User: The target is a rhodanese domain-containing protein from Coemansia, possibly just one domain of it: MLAENSLSLDQIREIEKTGTFNKLKVTLLDVRTSEEVKGGRIEKAVNVPVGELEQDLALAPDLFKKKYGFNLPTHDSKTEALLVYCKSGMRTRRAIDILSKREYKNNLYAYFGGWDEYSNPNTN

The starting design is a 65-residue minibinder: MTRAEIRRDIERQMRDLRKSFREELRAEFKRRYRSSPLFKQVVFDYYRSSPDKEGDFELLDRILG

Structure prediction before any mutation:
């Protein structure tokens, strides 16, 4: 499947309003650095930098929550979805590959337009 | 352009940027990446099939910011 589970800016704006996509509660995951996120992020996004994601997904849930203050939806959740974005899409591509190795599939989505598109929607 | 032509184009651009990271070349790559869904997809395919994923990821991340 070509742009598998990729969302548009309009879909992101709707998710901001409703908190859901396809009746699933969405967790927005910003995989940029913590410094980048200080400059702004999509409302209510949680942050796990892509450089830490693979190793930290191996943590037990209580240790993950101790480090980050939240847990992610499980890969087999029927009620929650994980939606990944970064700045320009490359870190998102890497994060999706990492998450796929952890069996995320049917509840995993991506916003490849990223912070660049979200923060400057009229730029070509 | 066909996907194969775009991929050869990306291979050339990556080689040129690896040899000399000129801002003019970076900006043109990024402009094309943002404006063309097909180009973006072939960049992802290029990365996913790379024999040096770490090296190509680092360069692409630097190009795209």
């Amino acid at each position: 499947m070509l742009a598998e589970n990729s969302l548009s800016l309009d879909q992101i704006r709707e998710i901001e309003k409703t908190g859901t996509f396809n009746k699933l509660k969405v967790t927005l995951l910003d995989v940029r650095t913590s410094e980048e996120v200080k400059g702004g992020r999509i409302e209510k996004a949680v942050n796990v930098p892509v450089g830490e994601l693979e190793q930290d997904l191996a943590l037990a849930p209580d240790l993950f929550k101790k480090k980050y203050g939240f847990n992610l939806p499980t890969h087999d959740s029927k009620t929650e979805a994980l939606l990944v974005y970064c700045k320009s899409g490359m870190r998102t591509r890497r994060a999706i590959d990492i998450l796929s190795k952890r069996e995320y599939k049917n509840n995993l989505y991506a916003y490849f337009g990223g912070w660049d598109e979200y923060s400057n929607p009229n730029t070509n | 352009m066909t996907r194969a032509e775009i991929r050869r184009d990306i291979e050339r651009q990556m080689r040129d940027l690896r040899k000399s990271f000129r801002e003019e070349l970076r900006a043109e790559f990024k402009r094309r990446y943002r404006s063309s869904p097909l180009f973006k997809q072939v960049v992802f395919d290029y990365y996913r099939s790379s024999p040096d994923k770490e090296g190509d990821f680092e360069l692409l991340d630097r190009i795209l910011g």

How does it sit on the target?

Model: Every structure and binding outcome here comes from computation, with no experiment behind it. The binder covers a target loop, K87 to G89, and the following helix, which carries M90, R91, R93, R94 and D97. The target's M90 is surrounded by F44 and Y47 from the binder's third helix and F57, L60 and L64 from its fourth. The binder's Y33, in the second helix, hydrogen-bonds to the backbone of target S88. Salt bridges join binder K30, R48, E54 and D61 to target D116, D97, R94 and R91, respectively.

User: In the first round, is predicted binding diminished in the K53→T variant?

Model: Yes, diminished. K53, in the binder's fourth helix, only grazes the target's R94, and threonine makes no lasting contact. So small a change hardly explains the drop, though threonine's branched side chain may suit a helix less well. The starting design stays.

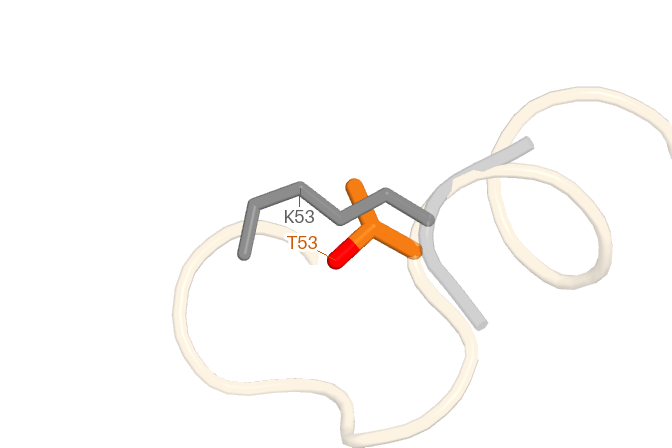
The K53→T site, with no target residue near enough to draw; close-ups show old side chains in gray, new ones in orange and target residues in blue. These views use one predicted model apiece and draw its polar contacts as dashes; the text follows the consensus of the predictions, so the two can differ.

User: Rate R34→K as positive, negative or null for predicted affinity.

Model: Null, most likely. R34, in the binder's second helix, brushes the target's D116, N120, T123 and N124, while lysine brushes only T123. The charge is preserved, and those light contacts seem to count for little. The edit is not kept.

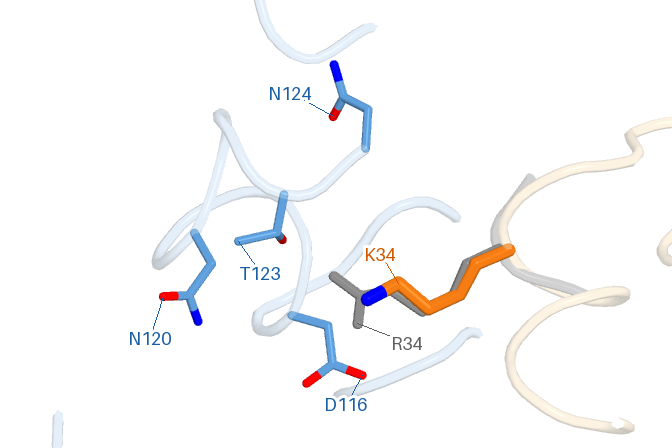
R34→K beside target D116, N120, T123 and N124.

User: Does the G65→Q variant lose or gain affinity relative to the best design so far?

Model: It gains predicted affinity. G65, the binder's last residue, lies loosely near the target's K87, S88 and R91. Glutamine there makes a backbone hydrogen bond to K87, so the benefit may come from steadying the chain end, which glycine leaves flexible. This becomes the best design so far.

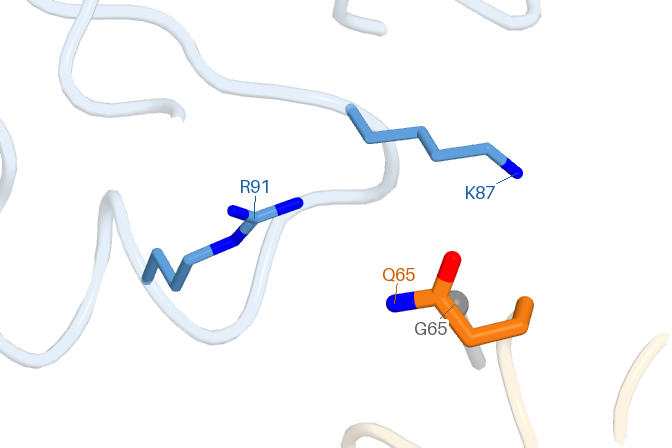
G65→Q beside target K87 and R91.

User: Does R34→Y weaken binding?

Model: Yes, the prediction is much weaker. In the best design so far, R34 rests against the target's T123. Tyrosine instead lies against S88 and hydrogen-bonds to D116, and binder K40 gains a hydrogen bond to the backbone of target F112. However, the K30 salt bridge to D116 and the Q65 bond to K87 both disappear. The ring may disturb its neighbors more than its new contacts repay, and R34 stays.

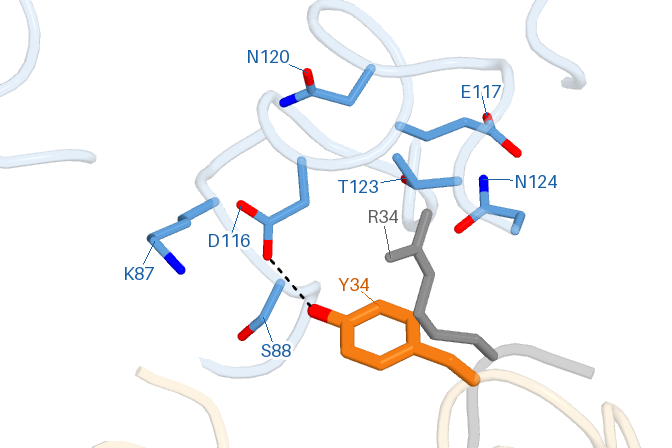
R34→Y among target K87, S88, D116, E117, N120, T123 and N124.

User: Is modelled binding diminished in the Y47→H variant?

Model: Yes, diminished. Y47, in the binder's third helix, lies against the target's M90 and R93 and now also hydrogen-bonds to R94. Histidine retains only M90, and the binder's R48 and D61 lose their salt bridges to D97 and R91. The smaller ring probably cannot span the methionine and both arginines, so tyrosine is retained.

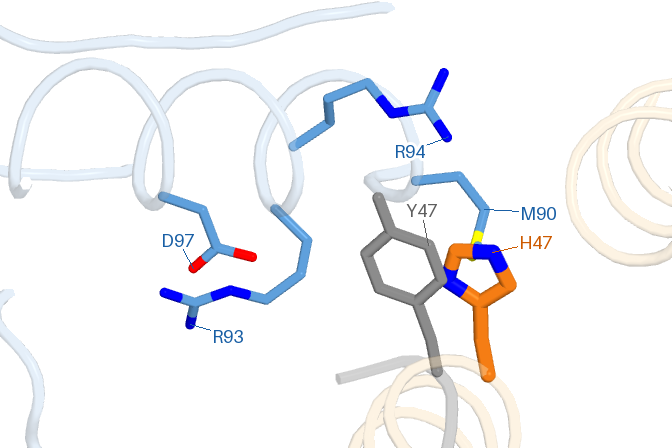
Y47→H with target M90, R93, R94 and D97.

User: How would you rate Q65→M for affinity: positive, negative or null?

Model: Null, most likely, going by the prediction. Methionine at the binder's tip makes the same backbone hydrogen bond to target K87. That two such different side chains fare alike suggests the earlier gain has more to do with replacing glycine than with glutamine's amide. Q65 stays.

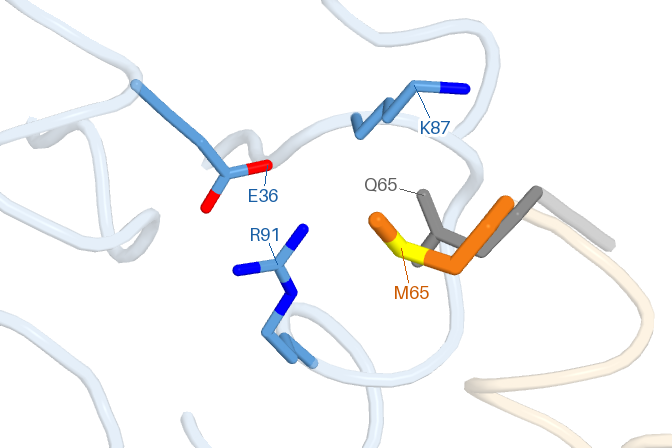
Q65→M near target E36, K87 and R91.

User: Does the F57→Y variant lose or gain affinity against the best design so far?

Model: It is predicted to lose affinity. F57, in the binder's fourth helix, nestles against the target's M90, R91 and R94. Tyrosine touches the same three, but the salt bridge from binder R48 to D97 goes. The added hydroxyl may fit poorly among the methionine and the hydrocarbon stems of the arginines. The edit is dropped.

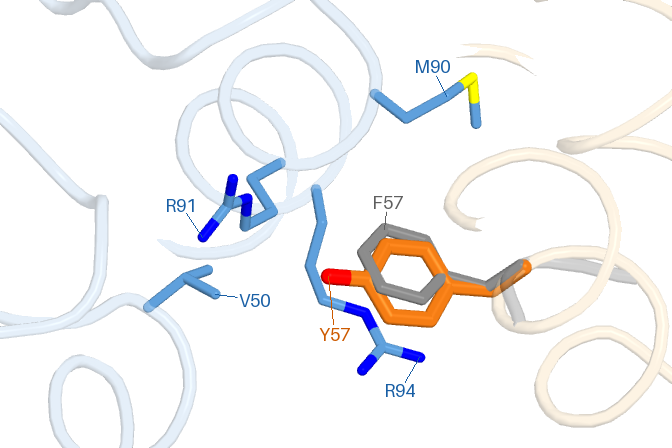
F57→Y against target V50, M90, R91 and R94.

User: Does R48→L weaken binding?

Model: No, it strengthens predicted binding. R48, in the binder's third helix, forms salt bridges with the target's E4 and D97, but also presses its positive charge close to R93. Leucine gives up both bridges and lies against R93 and D97. Elsewhere, binder Y47 settles against R94 and K40 bonds to the F112 backbone, while K30 loses its bridge to D116. Relieving the repulsion while still covering R93 plausibly outweighs the losses. L48 joins Q65 in the best design so far.

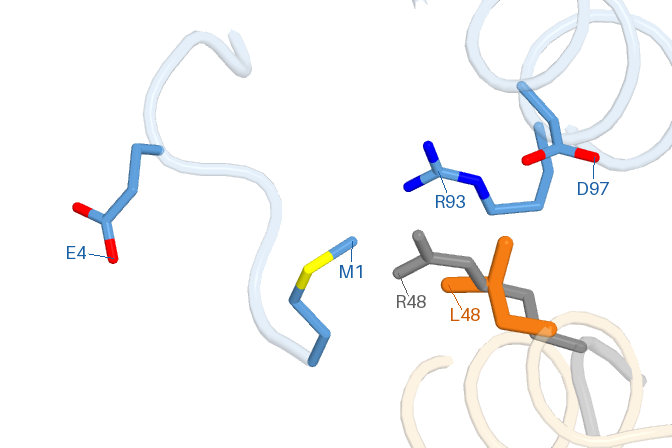
R48→L with target M1, E4, R93 and D97.

User: Is binding to the target diminished in the F57→M variant?

Model: Yes, greatly diminished in the prediction. Methionine still reaches the target's M90, R91 and R94, but binder L48 loses contact with D97 and D61 loses its salt bridge to R91. A flexible chain probably supports the surrounding interface less well than a rigid, flat ring. F57 stays.

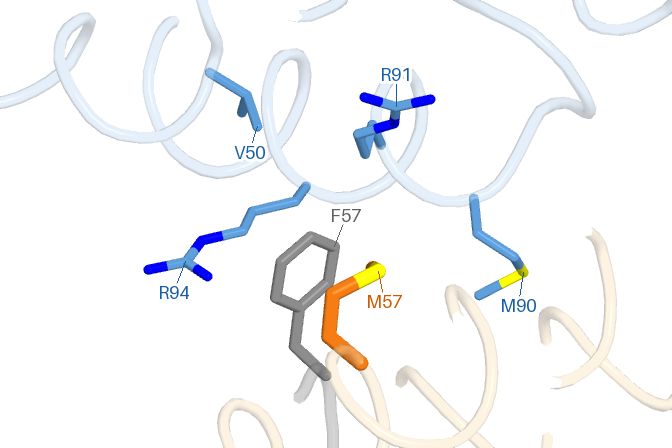
F57→M against target V50, M90, R91 and R94.

User: Rate Y33→L as positive, negative or null for expected affinity.

Model: Strongly negative, most likely. The binder's Y33 leans on the target's S88 and hydrogen-bonds to its backbone. With leucine, the binder cannot be placed reliably at all, so there are no new contacts to describe. Leucine lacks both ring and hydroxyl, which suggests that tyrosine anchors the binder to this loop. The edit is discarded.

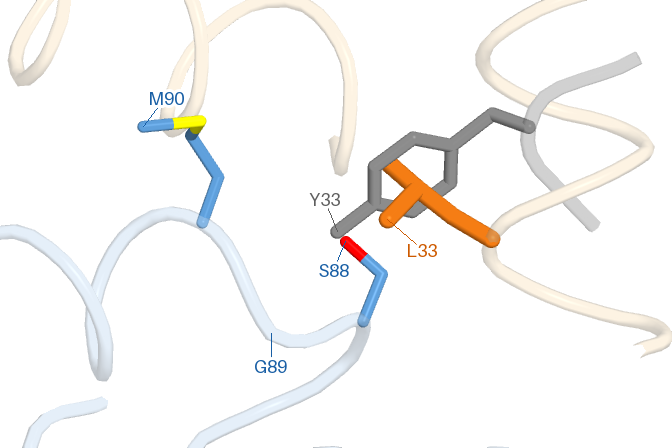
Y33→L, with the variant laid onto the earlier design's pose, beside target S88, G89 and M90.

User: Relative to the best design so far, does D45→Y lose or gain affinity?

Model: It loses a great deal of predicted affinity. D45, in the binder's third helix, just skims the target's M1. Tyrosine lies against target L2, and the bond from binder K40 to the F112 backbone is lost. A bulky ring meeting the target's N-terminus may nudge the helix, though these contacts don't fully explain so large a fall. D45 stays.

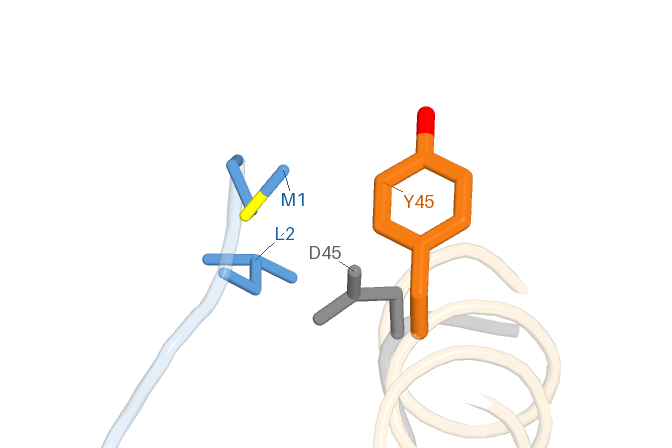
D45→Y near target M1 and L2.

User: Does R22→P weaken binding?

Model: No, it is predicted to strengthen it. Position 22 is in a binder loop, and neither residue makes sustained contact with the target. Yet binder Y33 gains a hydrogen bond to the backbone of M90, and K53 gains a salt bridge to D97. Proline restricts the backbone, so it may act indirectly by setting how the helices meet the target. P22 is carried forward with L48 and Q65.

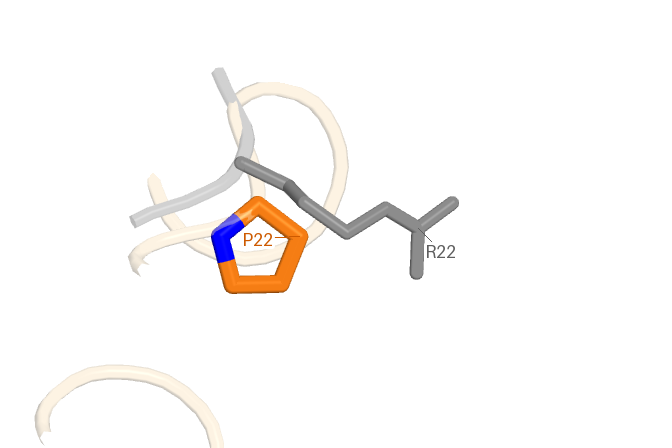
The R22→P site, with no target residue near enough to draw.

User: Is computed binding diminished in the L48→D variant?

Model: Yes, diminished. The binder's aspartate forms a salt bridge with target R93, but gives up leucine's snug contact with R93 and D97. With those opposite charges side by side, either charge at position 48 probably meets some repulsion, which would explain why leucine beats both arginine and aspartate. L48 stays.

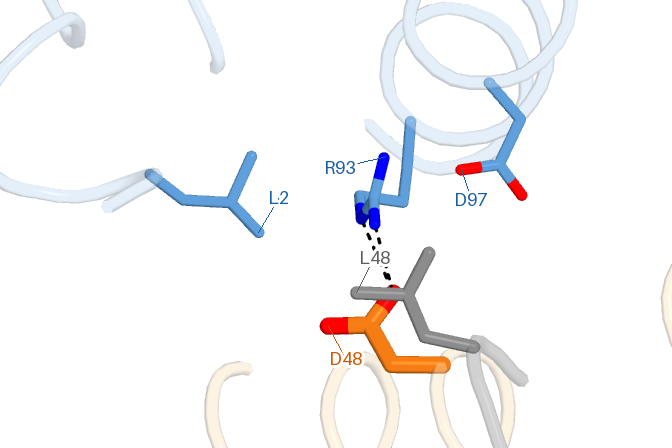
L48→D with target L2, R93 and D97.

User: Is F57→D positive, negative or null for affinity?

Model: Strongly negative, most likely, and the modelled pose shifts. Of the ring's three target partners, aspartate keeps only R91. Binder Y33 loses its hold on S88 and its bond to the M90 backbone, and rests against M90 instead. New contacts from binder K53 to R94 and D61 to S88 do not compensate. Despite the nearby arginines, this spot appears to need a nonpolar ring, and F57 is retained.

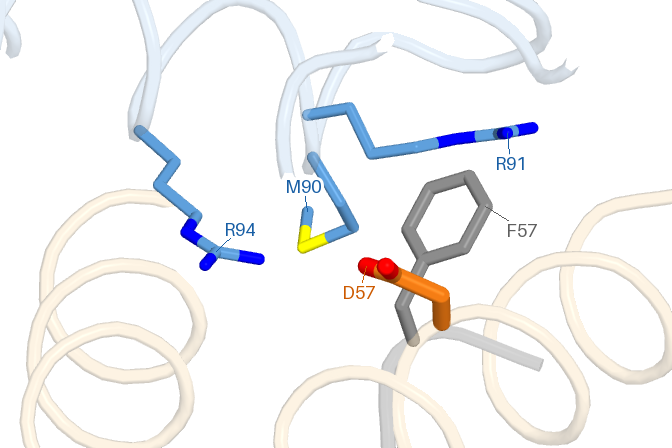
F57→D, with the old binder laid onto the new pose, beside target M90, R91 and R94.

User: Does the K53→V variant lose or gain affinity compared with the best design so far?

Model: It loses heavily in the prediction. The binder's K53 now has a salt bridge to target D97, whereas valine only grazes R94. Binder Q65 recovers a backbone bond to K87 that had lapsed, but Y33 loses its bond to the M90 backbone, and K40 loses those to the S88 and F112 backbones. Valine is likely too short, and has no charge to offer D97. K53 stays.

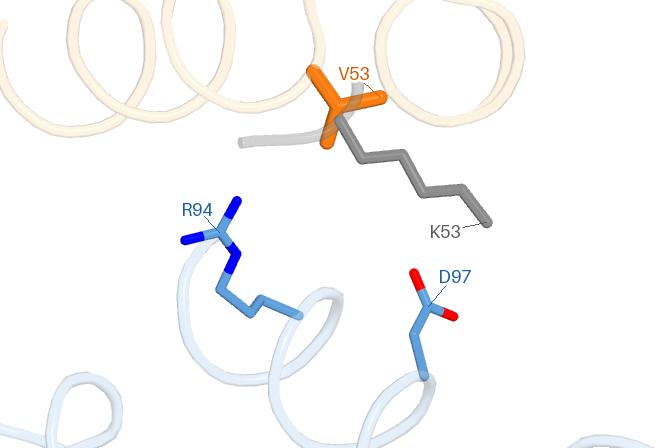
K53→V near target R94 and D97.

User: Does K53→N weaken binding?

Model: Yes, predicted binding falls sharply. The binder's asparagine loses the bridge to D97 and finds no stable partner on the target. Polarity alone seems insufficient: threonine, valine and asparagine all lack lysine's length and charge. This edit is dropped too.

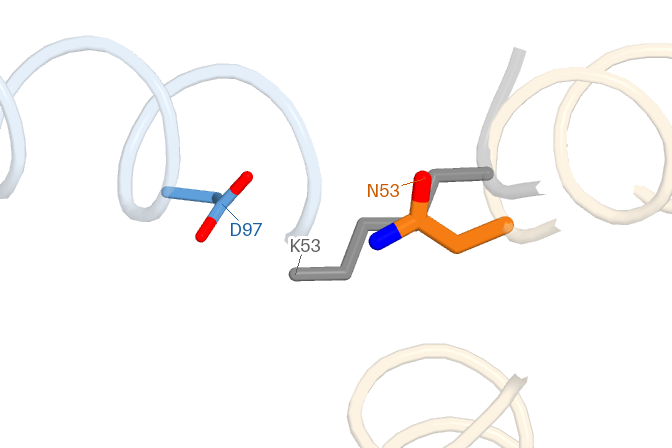
K53→N near target D97.

User: Which design is best overall?

Model: The one carrying R22→P, R48→L and G65→Q: MTRAEIRRDIERQMRDLRKSFPEELRAEFKRRYRSSPLFKQVVFDYYLSSPDKEGDFELLDRILQ

Its predicted binding is far better than the starting design's, and its interface is modelled with confidence.

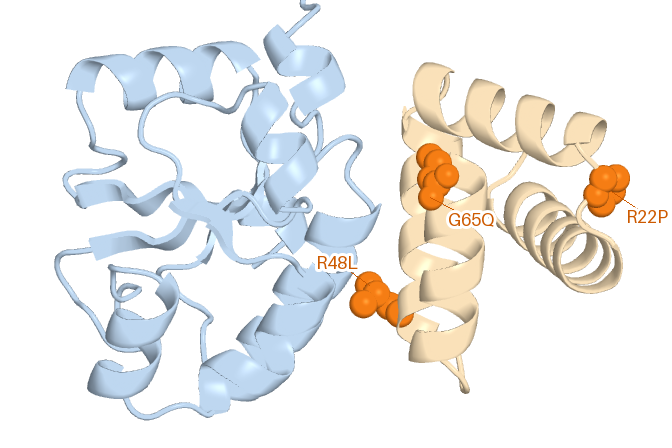
The whole final complex, with the target in pale blue, the binder in pale orange and the side chains that differ from the start as orange spheres.

User: What does this target want from a binder?

Model: The predictions favor a nonpolar cradle for the target's M90, built from binder F44, Y47, F57, L60 and L64. Position 57 does best with phenylalanine, and 47 with a tyrosine that also reaches R93 and R94. Next to it, an uncharged leucine at 48 suits the target's R93 and D97.

Around this core, binder Y33 and K40 hydrogen-bond to the target's backbone, Y33 at S88 and M90, and K40 at S88 and F112. A long, positive K53 pairs with D97, and a negative D61 with R91. Of these, only Y33 and K53 are tested by edits, as are only Y47 and F57 in the cradle. Proline at 22 and glutamine or methionine at 65 also help, perhaps by steadying the binder.

The predictions argue against a charge at 48, short neutral residues at 53, replacing the rings at 33, 47 or 57, and adding tyrosine at 34 or 45, where new contacts come with weaker modelled binding.